Target, the large ribosomal subunit protein uL22 from the Terrabacteria group: MEVKAIIKGVRISPIKLRLTADMIRGKSVSEAKNIVNNYNSKPARIIKKALDSVVANAVNNNKLDENKLYVKEVRIDMGQVLKRRVPGSRGSIDKNDHRTSHVVIVVDEK
Starting binder, a nanobody: QVQLVESGGGLVQAGGSLRLSCAASGSVSDINAMGWYRQAPGKQRELVAAISNRGYILYADSVKGRFTLSRDNAKNTVYLQMNSLKPEDTAVYYCNVVIYRAYWGQGTQVTVSS

Co-folded model of the target and the binder:
């Protein structure tokens, strides 16, 4: 049984989250927790929050055994770009824009 | 039980190049990421470049196009080719290897003079 969590609108670019997403994709929940708990970075703290949310949903709401869960998917979607309105600004993303992300994490039974 | 051997730092003129190397040994099965961070005086440590176990490479915006990260999986070694160096690149560079937790090298000084 798959269980999904989405954390929307996190204030970090998708590029910065994808490294941590790769580190936990396909891992058991136990291994994934060890990685994000011991890799002290803002992307890891954000991914940890998503992981904790999906595991709590799987265990508490769907009665799944945490020891049988693995991270099936981690997807980082581009969220809203928080643009500054200045003269001469183009419609493209530039270095002054504040990129946001959506974190989608899926766990499943092994 | 994880040992990191860093090399390649030093003093170089602006516009020059350096190549950093970091070899990981010991209990190094299942490396999840390898890369480099740096810390300049008075600044926080920042990511320079890292590669995931799936081949995704992340560069800091400030080094993109100038630095190239590569990996030799057979040797568990990561290389950072640093071209077009600027005085702003002056920092202690730390190798980082992630397995079940992060491991850090002792750091190597890179100094770029004008």
């Amino acid at each position: 049984m798959e269980v999904k969590a989405i954390i929307k609108g996190v204030r970090i670019s998708p590029i910065k989250l994808r490294l941590t997403a790769d580190m936990i994709r396909g891992k058991s929940v136990s291994e994934a927790k060890n990685i994000v708990n011991n890799y002290n970075s803002k992307p890891a703290r954000i991914i940890k929050k998503a992981l904790d949310s999906v595991v709590a949903n799987a265990v508490n709401n769907n009665k799944l055994d945490e020891n049988k869960l693995y991270v099936k998917e981690v997807r980082i979607d581009m969220g809203q770009v928080l643009k500054r309105r200045v003269p001469g600004s183009r419609g493209s993303i530039d270095k002054n824009d504040h990129r946001t992300s959506h974190v989608v994490i899926v766990v499943d039974e092994k | 039980q994880v040992q990191l051997v860093e090399s390649g730092g030093g003093l170089v003129q602006a516009g020059g190049s350096l190549r950093l190397s970091c070899a990981a040994s010991g209990s190094v099965s299942d490396i999840n990421a390898m890369g480099w961070y740096r810390q300049a005086p008075g600044k926080q440590r920042e990511l320079v470049a890292a590669i995931s176990n799936r081949g995704y490479i992340l560069y800091a915006d400030s080094v993109k196009g100038r630095f190239t990260l590569s990996r030799d999986n057979a040797k568990n070694t990561v290389y950072l080719q640093m071209n077009s160096l600027k005085p702003e690149d002056t920092a202690v560079y730390y190798c980082n290897v992630v397995i079940y937790r992060a491991y850090w090298g002792q750091g190597t000084q890179v100094t770029v003079s004008s």

The complexes described here are models, and every verdict on binding is a prediction computed from them, not a measurement. Residues are numbered sequentially along each chain.

Q: In the starting nanobody, the first parent, Tyr100 in CDR3 only grazes the target's Asn34 and Ile35. Ala102, also in CDR3, has slight contact with the target's Asn38 and Tyr39. How's predicted binding affected by Tyr100Phe + Ala102Ser?

A: Positively. This mutant is predicted to bind better, and with both mutations it becomes the new parent. Phe100 now rests against target Glu31 and Ile35, while Ser102 keeps just a light touch on Tyr39. The fuller contact at position 100 may be what helps, but the mutations came together, so neither can be credited alone.

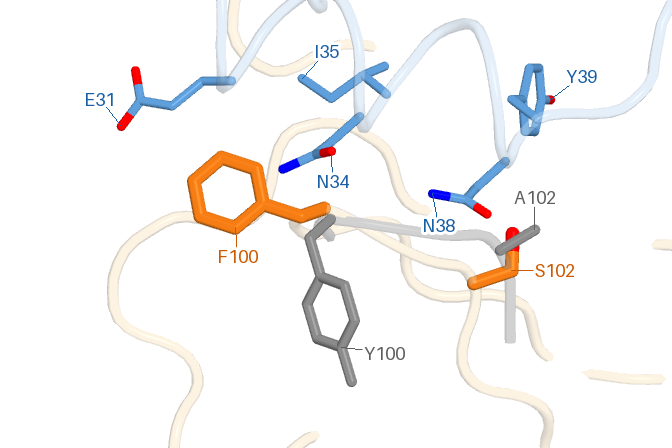
Close-up of Tyr100Phe + Ala102Ser, with the old side chains in gray, the new ones in orange and target residues Glu31, Asn34, Ile35, Asn38 and Tyr39 in blue. Dashes in these pictures mark polar contacts in a single prediction; the description keeps to bonds found in a majority of the models.

Q: The parent's Ile99, in CDR3, skims target Ile35, and its Ser102 skims target Tyr39. Good or bad for predicted binding: Ile99Tyr + Ser102Asp?

A: Bad, by a wide margin, so the parent stays. The model finds no arrangement it can trust, which leaves no new contacts to read. The trouble could be the extra bulk at 99, the new negative charge at 102, or both.

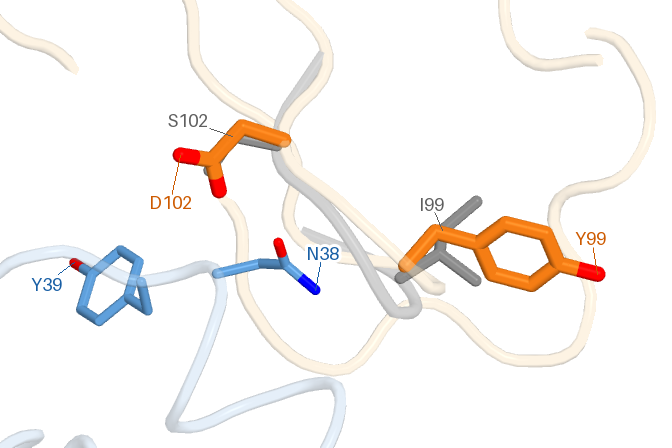
Close-up of Ile99Tyr + Ser102Asp, laid onto the earlier design's pose, with target residues Asn38 and Tyr39.

Q: Asn32 in CDR1 lies against target Met23 and hydrogen-bonds to target Lys27. Does Asn32Arg improve predicted binding to the target?

A: No, it makes predicted binding far worse, and the parent is kept. The binder settles into a different pose, where Arg32 forms a salt bridge with target Asp22 but also sits near Arg25, another positive charge. The new salt bridge evidently doesn't make up for the change, perhaps because a long arginine can't take the place of a compact asparagine.

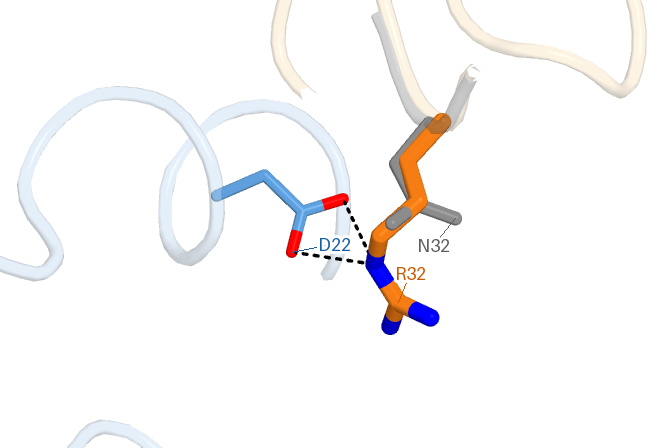
Close-up of Asn32Arg, with the old binder laid onto the new pose and target residue Asp22 shown.

Q: Ala33 in CDR1 nestles against target Met23. Arg54 in CDR2 lies along target Asp22 and Arg25, and its side chain hydrogen-bonds to Arg25's backbone despite the like charges. Would you expect Ala33Asp + Arg54Thr to loosen this binder's hold on the target?

A: Yes, the hold is predicted to loosen greatly, and the parent stands. No reliable pose emerges. Aspartate would put a charge beside greasy Met23, and threonine gives up arginine's length and its positive charge near Asp22. Either could be to blame.

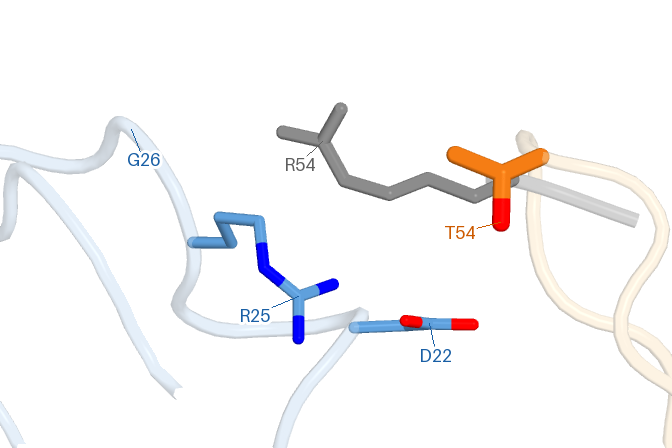
Close-up of Arg54Thr, laid onto the earlier design's pose, with target residues Asp22, Arg25 and Gly26.

Q: The parent's Asn32 still touches target Met23 and Lys27. Tyr56 in CDR2 covers target Ile15, Arg18 and Leu19, and its side chain hydrogen-bonds to Ile15's backbone. Can I order Asn32Arg + Tyr56Asp without worrying about losing binding?

A: No, binding is predicted to drop sharply, so neither mutation is kept. The pose changes, with Arg32 bridging to target Asp22 close to Arg25, and Asp56 making only faint contact with Ile15 and Leu19. Aspartate covers less than tyrosine's ring, but Asn32Arg is predicted to be this harmful by itself, so the share due to Tyr56Asp is unclear.

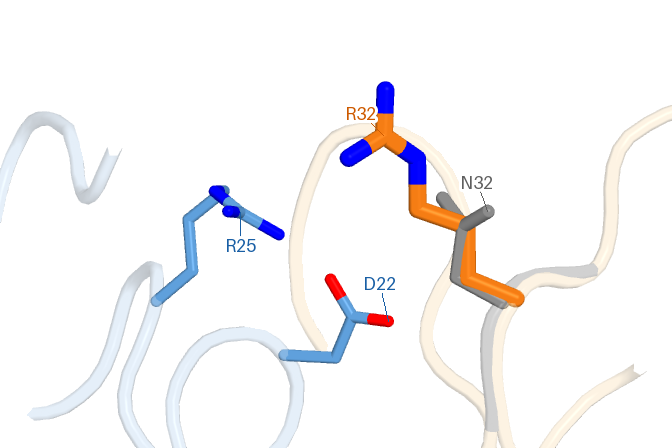
Close-up of Asn32Arg from the double mutant, with the old binder laid onto the new pose and target residues Asp22 and Arg25 shown.

Q: The parent's Phe100 rests on target Glu31 and Ile35. How's predicted binding affected by Phe100Arg?

A: Positively. The mutant is predicted to bind better and becomes the parent, now carrying Arg100 and Ser102. Arg100 gives up Ile35 but stays against Glu31, where opposite charges plausibly help. Other contacts rearrange too: Asn32's side chain gains hydrogen bonds to the backbone of target Asp22, Met23 and Arg25. In exchange, Tyr37 loses its hydrogen bond to Tyr39, while Arg54 and Tyr56 lose theirs to the backbone of Arg25 and Ile15.

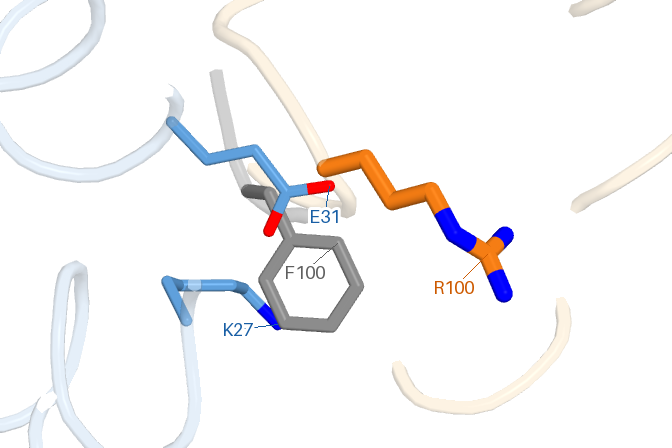
Close-up of Phe100Arg, with the old binder laid onto the new pose and target residues Lys27 and Glu31 shown.

Q: In this parent, Asn32 hydrogen-bonds to the backbone of target Asp22, Met23 and Arg25 and to Lys27, and also lies against Met23. Ser102 sits on target Asn38 and hydrogen-bonds to Tyr39. Good or bad for predicted binding: Asn32Arg + Ser102Ala?

A: Bad, and strongly so; the parent is unchanged. Arg32 swaps all those hydrogen bonds for a salt bridge with target Asp22, close to like-charged Arg25. Ala102 merely brushes Lys27. Hydrogen bonds from Gln44, Asn96 and Trp104 to the target vanish as well, though Ser52 gains contact with Leu19. Asn32Arg is the likelier culprit, given its predicted effect alone, so this says little about Ala102.

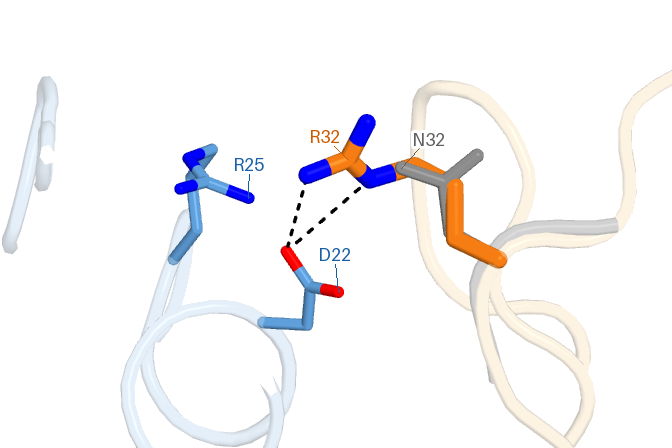
Close-up of Asn32Arg from the double mutant, with the old binder laid onto the new pose and target residues Asp22 and Arg25 shown.

Q: Ser102 sits against target Asn38 and hydrogen-bonds to Tyr39. Does Ser102Lys improve predicted binding to the target?

A: No, predicted binding gets far worse, and Ser102 stays. Lys102 lies against Tyr39, but the binder shifts and Asn32 loses its three hydrogen bonds to target backbone. Arg54 and Tyr56 regain theirs to the backbone of Arg25 and Ile15, which doesn't rescue the mutant. A long, charged lysine probably crowds a spot that accepts a small side chain.

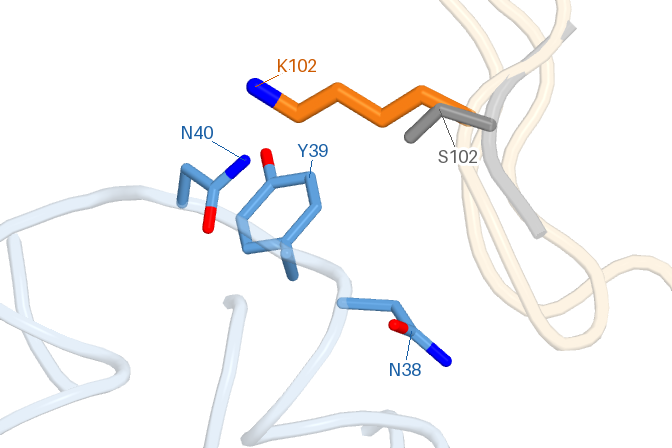
Close-up of Ser102Lys, with the old binder laid onto the new pose and target residues Asn38, Tyr39 and Asn40 shown.

Q: Arg54 lies along target Asp22 and Arg25, with Arg25's like charge nearby. Would you expect Arg54Ser to loosen this binder's hold on the target?

A: Yes, it's predicted to loosen a great deal, so Arg54 remains. The model can't settle on a dependable pose. As a single mutation, this puts the loss squarely on position 54. Serine is short and uncharged, so it probably can't replace arginine's reach or its attraction to Asp22.

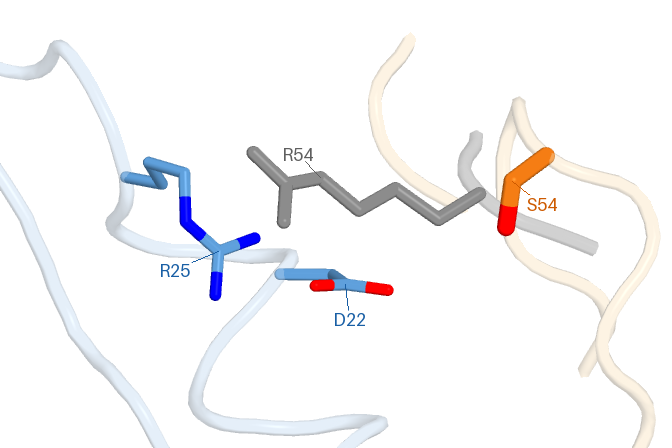
Close-up of Arg54Ser, laid onto the earlier design's pose, with target residues Asp22 and Arg25.

Q: Asn32 holds the backbone of target Asp22, Met23 and Arg25, as well as Lys27, through hydrogen bonds, and touches Met23. Val98 in CDR3 sits against target Met23 and Ile35. Can I order Asn32Phe + Val98Tyr without worrying about losing binding?

A: No, a large drop is predicted, and the parent holds its place. There is no trustworthy pose to inspect. Phenylalanine's side chain can't make asparagine's hydrogen bonds, and tyrosine is much bulkier than valine. The pair doesn't show which matters more.

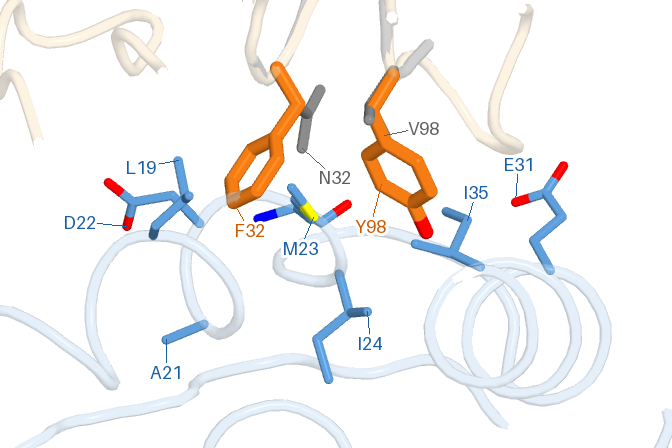
Close-up of Asn32Phe + Val98Tyr, laid onto the earlier design's pose, with target residues Leu19, Ala21, Asp22, Met23, Ile24, Glu31 and Ile35.

Q: Tyr56 covers target Ile15 and Arg18, and Leu58, also in CDR2, lies on target Lys16 and Leu19. How's predicted binding affected by Tyr56Arg + Leu58Thr?

A: Negatively, and by a lot; the parent stays. Arg56 gains a salt bridge with target Asp22 but sits close to Arg18 and Arg25, both positively charged like itself. Thr58 leans on Ile15 instead. The pose shifts, and Asn32 loses its hydrogen bonds to target backbone. Trading an aromatic ring for a positive charge among arginines is a likely problem, though Leu58Thr may contribute.

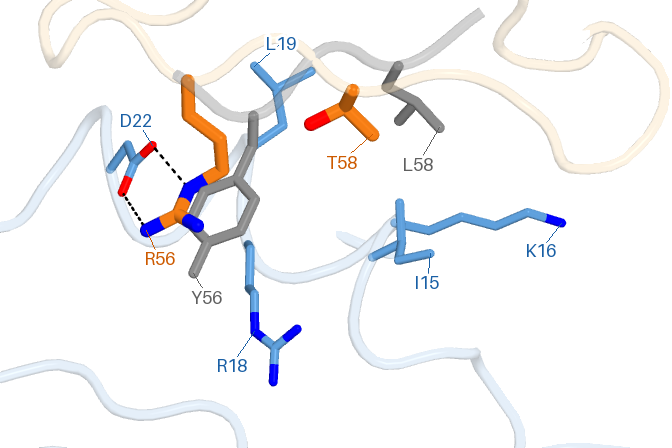
Close-up of Tyr56Arg + Leu58Thr, with target residues Ile15, Lys16, Arg18, Leu19 and Asp22.

Q: Ile99 hydrogen-bonds to target Lys27 through its own backbone. Ser102 sits on target Asn38 and hydrogen-bonds to Tyr39. Good or bad for predicted binding: Ile99Ala + Ser102Ala?

A: Good. The mutant is predicted to bind better and becomes the parent, with Ala99, Arg100 and Ala102. Ala99 keeps the backbone hydrogen bond to Lys27, which doesn't depend on isoleucine's side chain. Ala102 loses serine's hydrogen bond but still rests against Asn38 and Tyr39. Small side chains seem to suit both places, though the gain can't be divided between them.

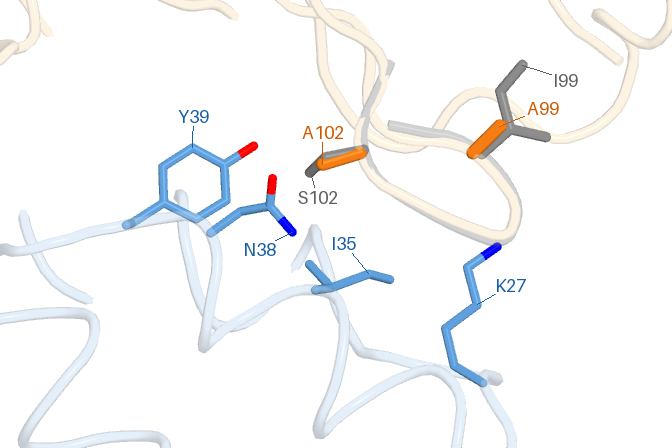
Close-up of Ile99Ala + Ser102Ala, with target residues Lys27, Ile35, Asn38 and Tyr39.

Q: Ala33 lies against target Met23, and Arg54 spans target Asp22 and Arg25. Does Ala33Phe + Arg54Trp improve predicted binding to the target?

A: No, it makes predicted binding far worse, so both old residues stay. No credible pose comes out. Phenylalanine is much larger than alanine, and tryptophan lacks arginine's positive charge; either change could be enough.

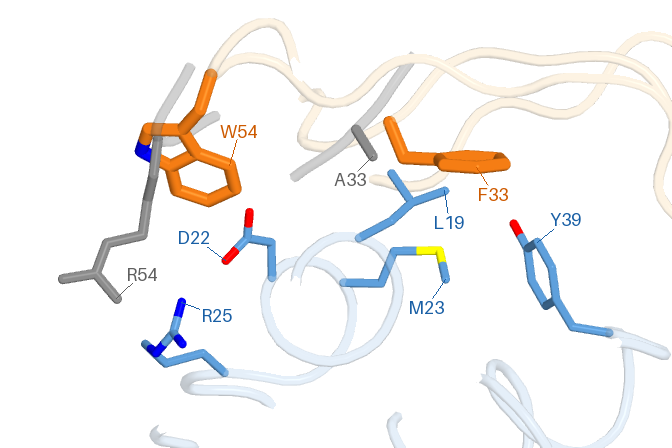
Close-up of Ala33Phe + Arg54Trp, with target residues Leu19, Asp22, Met23, Arg25 and Tyr39.

Q: Asn32 keeps its hydrogen bonds to Lys27 and to the backbone of target Asp22, Met23 and Arg25. Asn96 in CDR3 touches target Tyr39 and hydrogen-bonds to it. Would you expect Asn32Gln + Asn96Phe to loosen this binder's hold on the target?

A: Yes, a severe loosening is predicted, and the parent survives. The modelled pose is too uncertain to interpret. Glutamine keeps asparagine's amide but is longer, while phenylalanine's side chain can't hydrogen-bond to Tyr39. The two effects remain tangled.

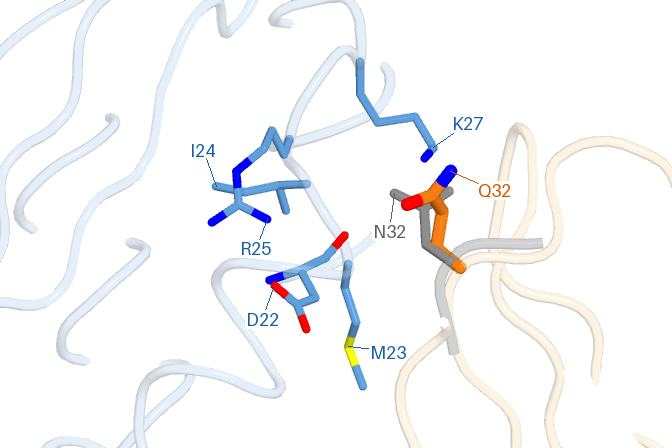
Close-up of Asn32Gln, with target residues Asp22, Met23, Ile24, Arg25 and Lys27.

Q: Ile57 in CDR2 makes slight contact with target Ile15, and its neighbor Leu58 lies against target Lys16. Can I order Ile57Pro + Leu58Lys without worrying about losing binding?

A: No, binding is predicted to fall steeply, and the parent is retained. The model offers no firm pose. Proline may disturb the loop's shape, and lysine would bring a positive charge toward Lys16, which already has one. Which counts for more is unknown.

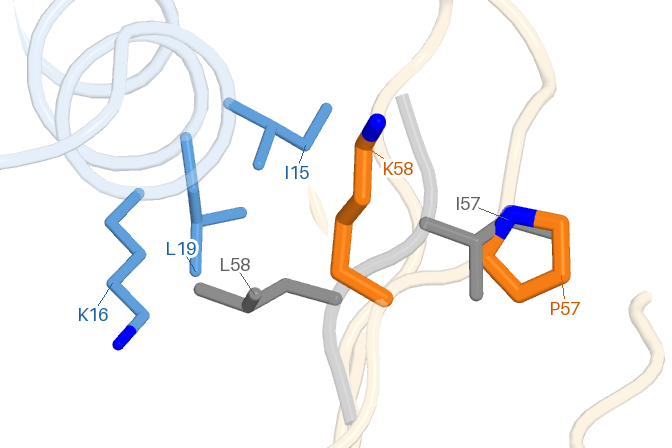
Close-up of Ile57Pro + Leu58Lys, laid onto the earlier design's pose, with target residues Ile15, Lys16 and Leu19.

Q: Ala50 in CDR2 rests on target Leu19, and Asn96 touches and hydrogen-bonds to target Tyr39. How's predicted binding affected by Ala50Trp + Asn96Phe?

A: Negatively, with a large predicted loss; the parent stays put. Again the new contacts can't be read with confidence. Tryptophan is far bigger than the alanine it replaces, and phenylalanine gives up the hydrogen bond to Tyr39. Both are plausible causes, and neither is isolated.

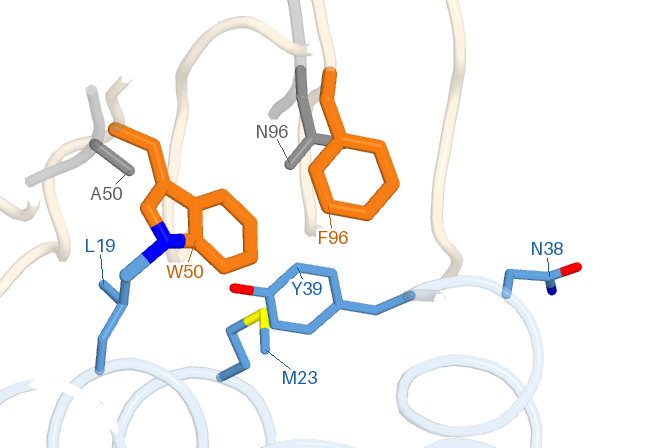
Close-up of Ala50Trp + Asn96Phe, with target residues Leu19, Met23, Asn38 and Tyr39.

Q: Arg54 lies along target Asp22 and Arg25, and Leu58 sits against target Lys16. Good or bad for predicted binding: Arg54Asn + Leu58Val?

A: Bad, and heavily so, leaving the parent as it was. The binder adopts a different pose, in which Asn54's side chain hydrogen-bonds to the backbone of target Asn38 and Val58 lies against Met23 and Ile35. Shorter, uncharged asparagine probably can't do arginine's job beside Asp22, but Leu58Val may also play a part.

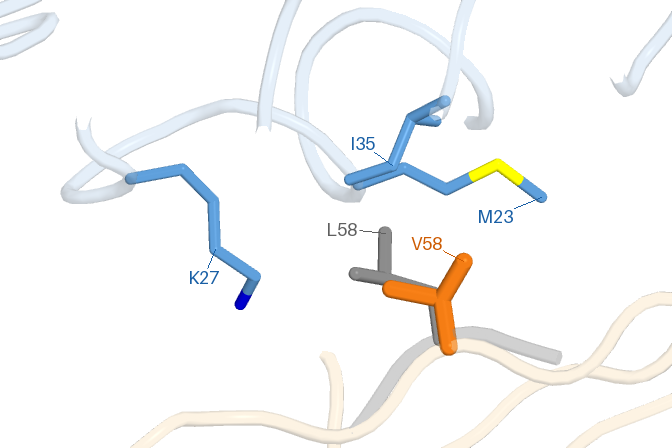
Close-up of Leu58Val, with the old binder laid onto the new pose and target residues Met23, Lys27 and Ile35 shown.

Q: Asn32 touches target Met23 and hydrogen-bonds to Lys27 and to the backbone of Asp22, Met23 and Arg25. Does Asn32Tyr improve predicted binding to the target?

A: No, it makes predicted binding far worse, and Asn32 is kept. No pose can be relied on. Tyrosine has a polar hydroxyl, but its ring is much larger than asparagine's side chain, so size is the likely obstacle.

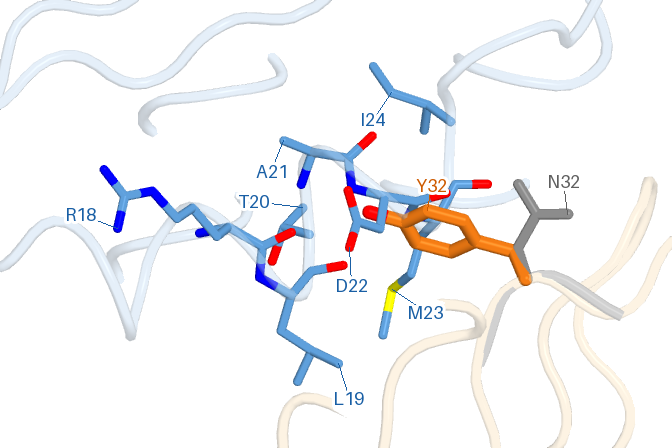
Close-up of Asn32Tyr, laid onto the earlier design's pose, with target residues Arg18, Leu19, Thr20, Ala21, Asp22, Met23 and Ile24.

Q: So which design is the overall best?

A: The parent that stands after Asn32Tyr. It differs from the starting nanobody by Ile99Ala and Tyr100Arg, since position 102 went to serine and back to alanine. It is predicted to bind far better than the start, and its modelled Arg100 forms a salt bridge with target Glu31.

Best design: QVQLVESGGGLVQAGGSLRLSCAASGSVSDINAMGWYRQAPGKQRELVAAISNRGYILYADSVKGRFTLSRDNAKNTVYLQMNSLKPEDTAVYYCNVVARRAYWGQGTQVTVSS

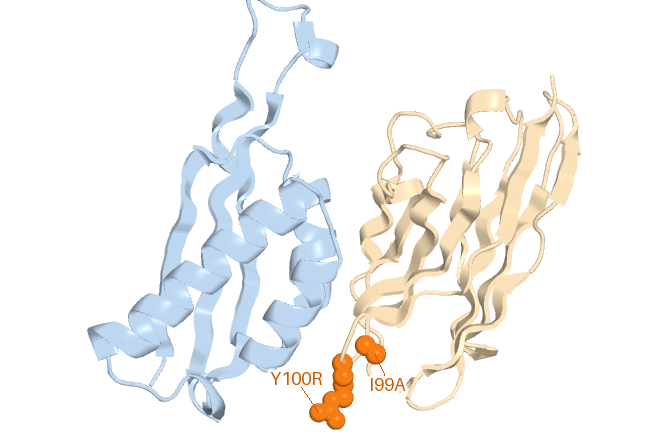
The whole final complex, with the target in pale blue, the binder in pale orange and the side chains that differ from the start as orange spheres.

Q: What does this target want from a binder?

A: The predictions favor a compact asparagine at 32, hydrogen-bonding around target Asp22 to Lys27; every replacement tried is larger, and all fare far worse. They favor arginine at 54, beside Asp22, and no shorter or uncharged substitute holds up. At 100, arginine facing Glu31 is predicted to beat phenylalanine. Position 102 favors something small, alanine or serine, and lysine there is costly. Alanine also looks suitable at 99, where the backbone makes the key contact, though that rests on a paired change.

Other lessons are more tentative, because the mutations came in pairs. Keep small Ala33 and Ala50 against Met23 and Leu19, Val98 against Met23 and Ile35, Tyr56 over Ile15 and Arg18, Leu58 by Lys16, and Asn96 bonded to Tyr39. Avoid bulk in these tight spots, and don't count on a new salt bridge to Asp22 to pay for lost contacts, especially when it brings a positive charge close to Arg25.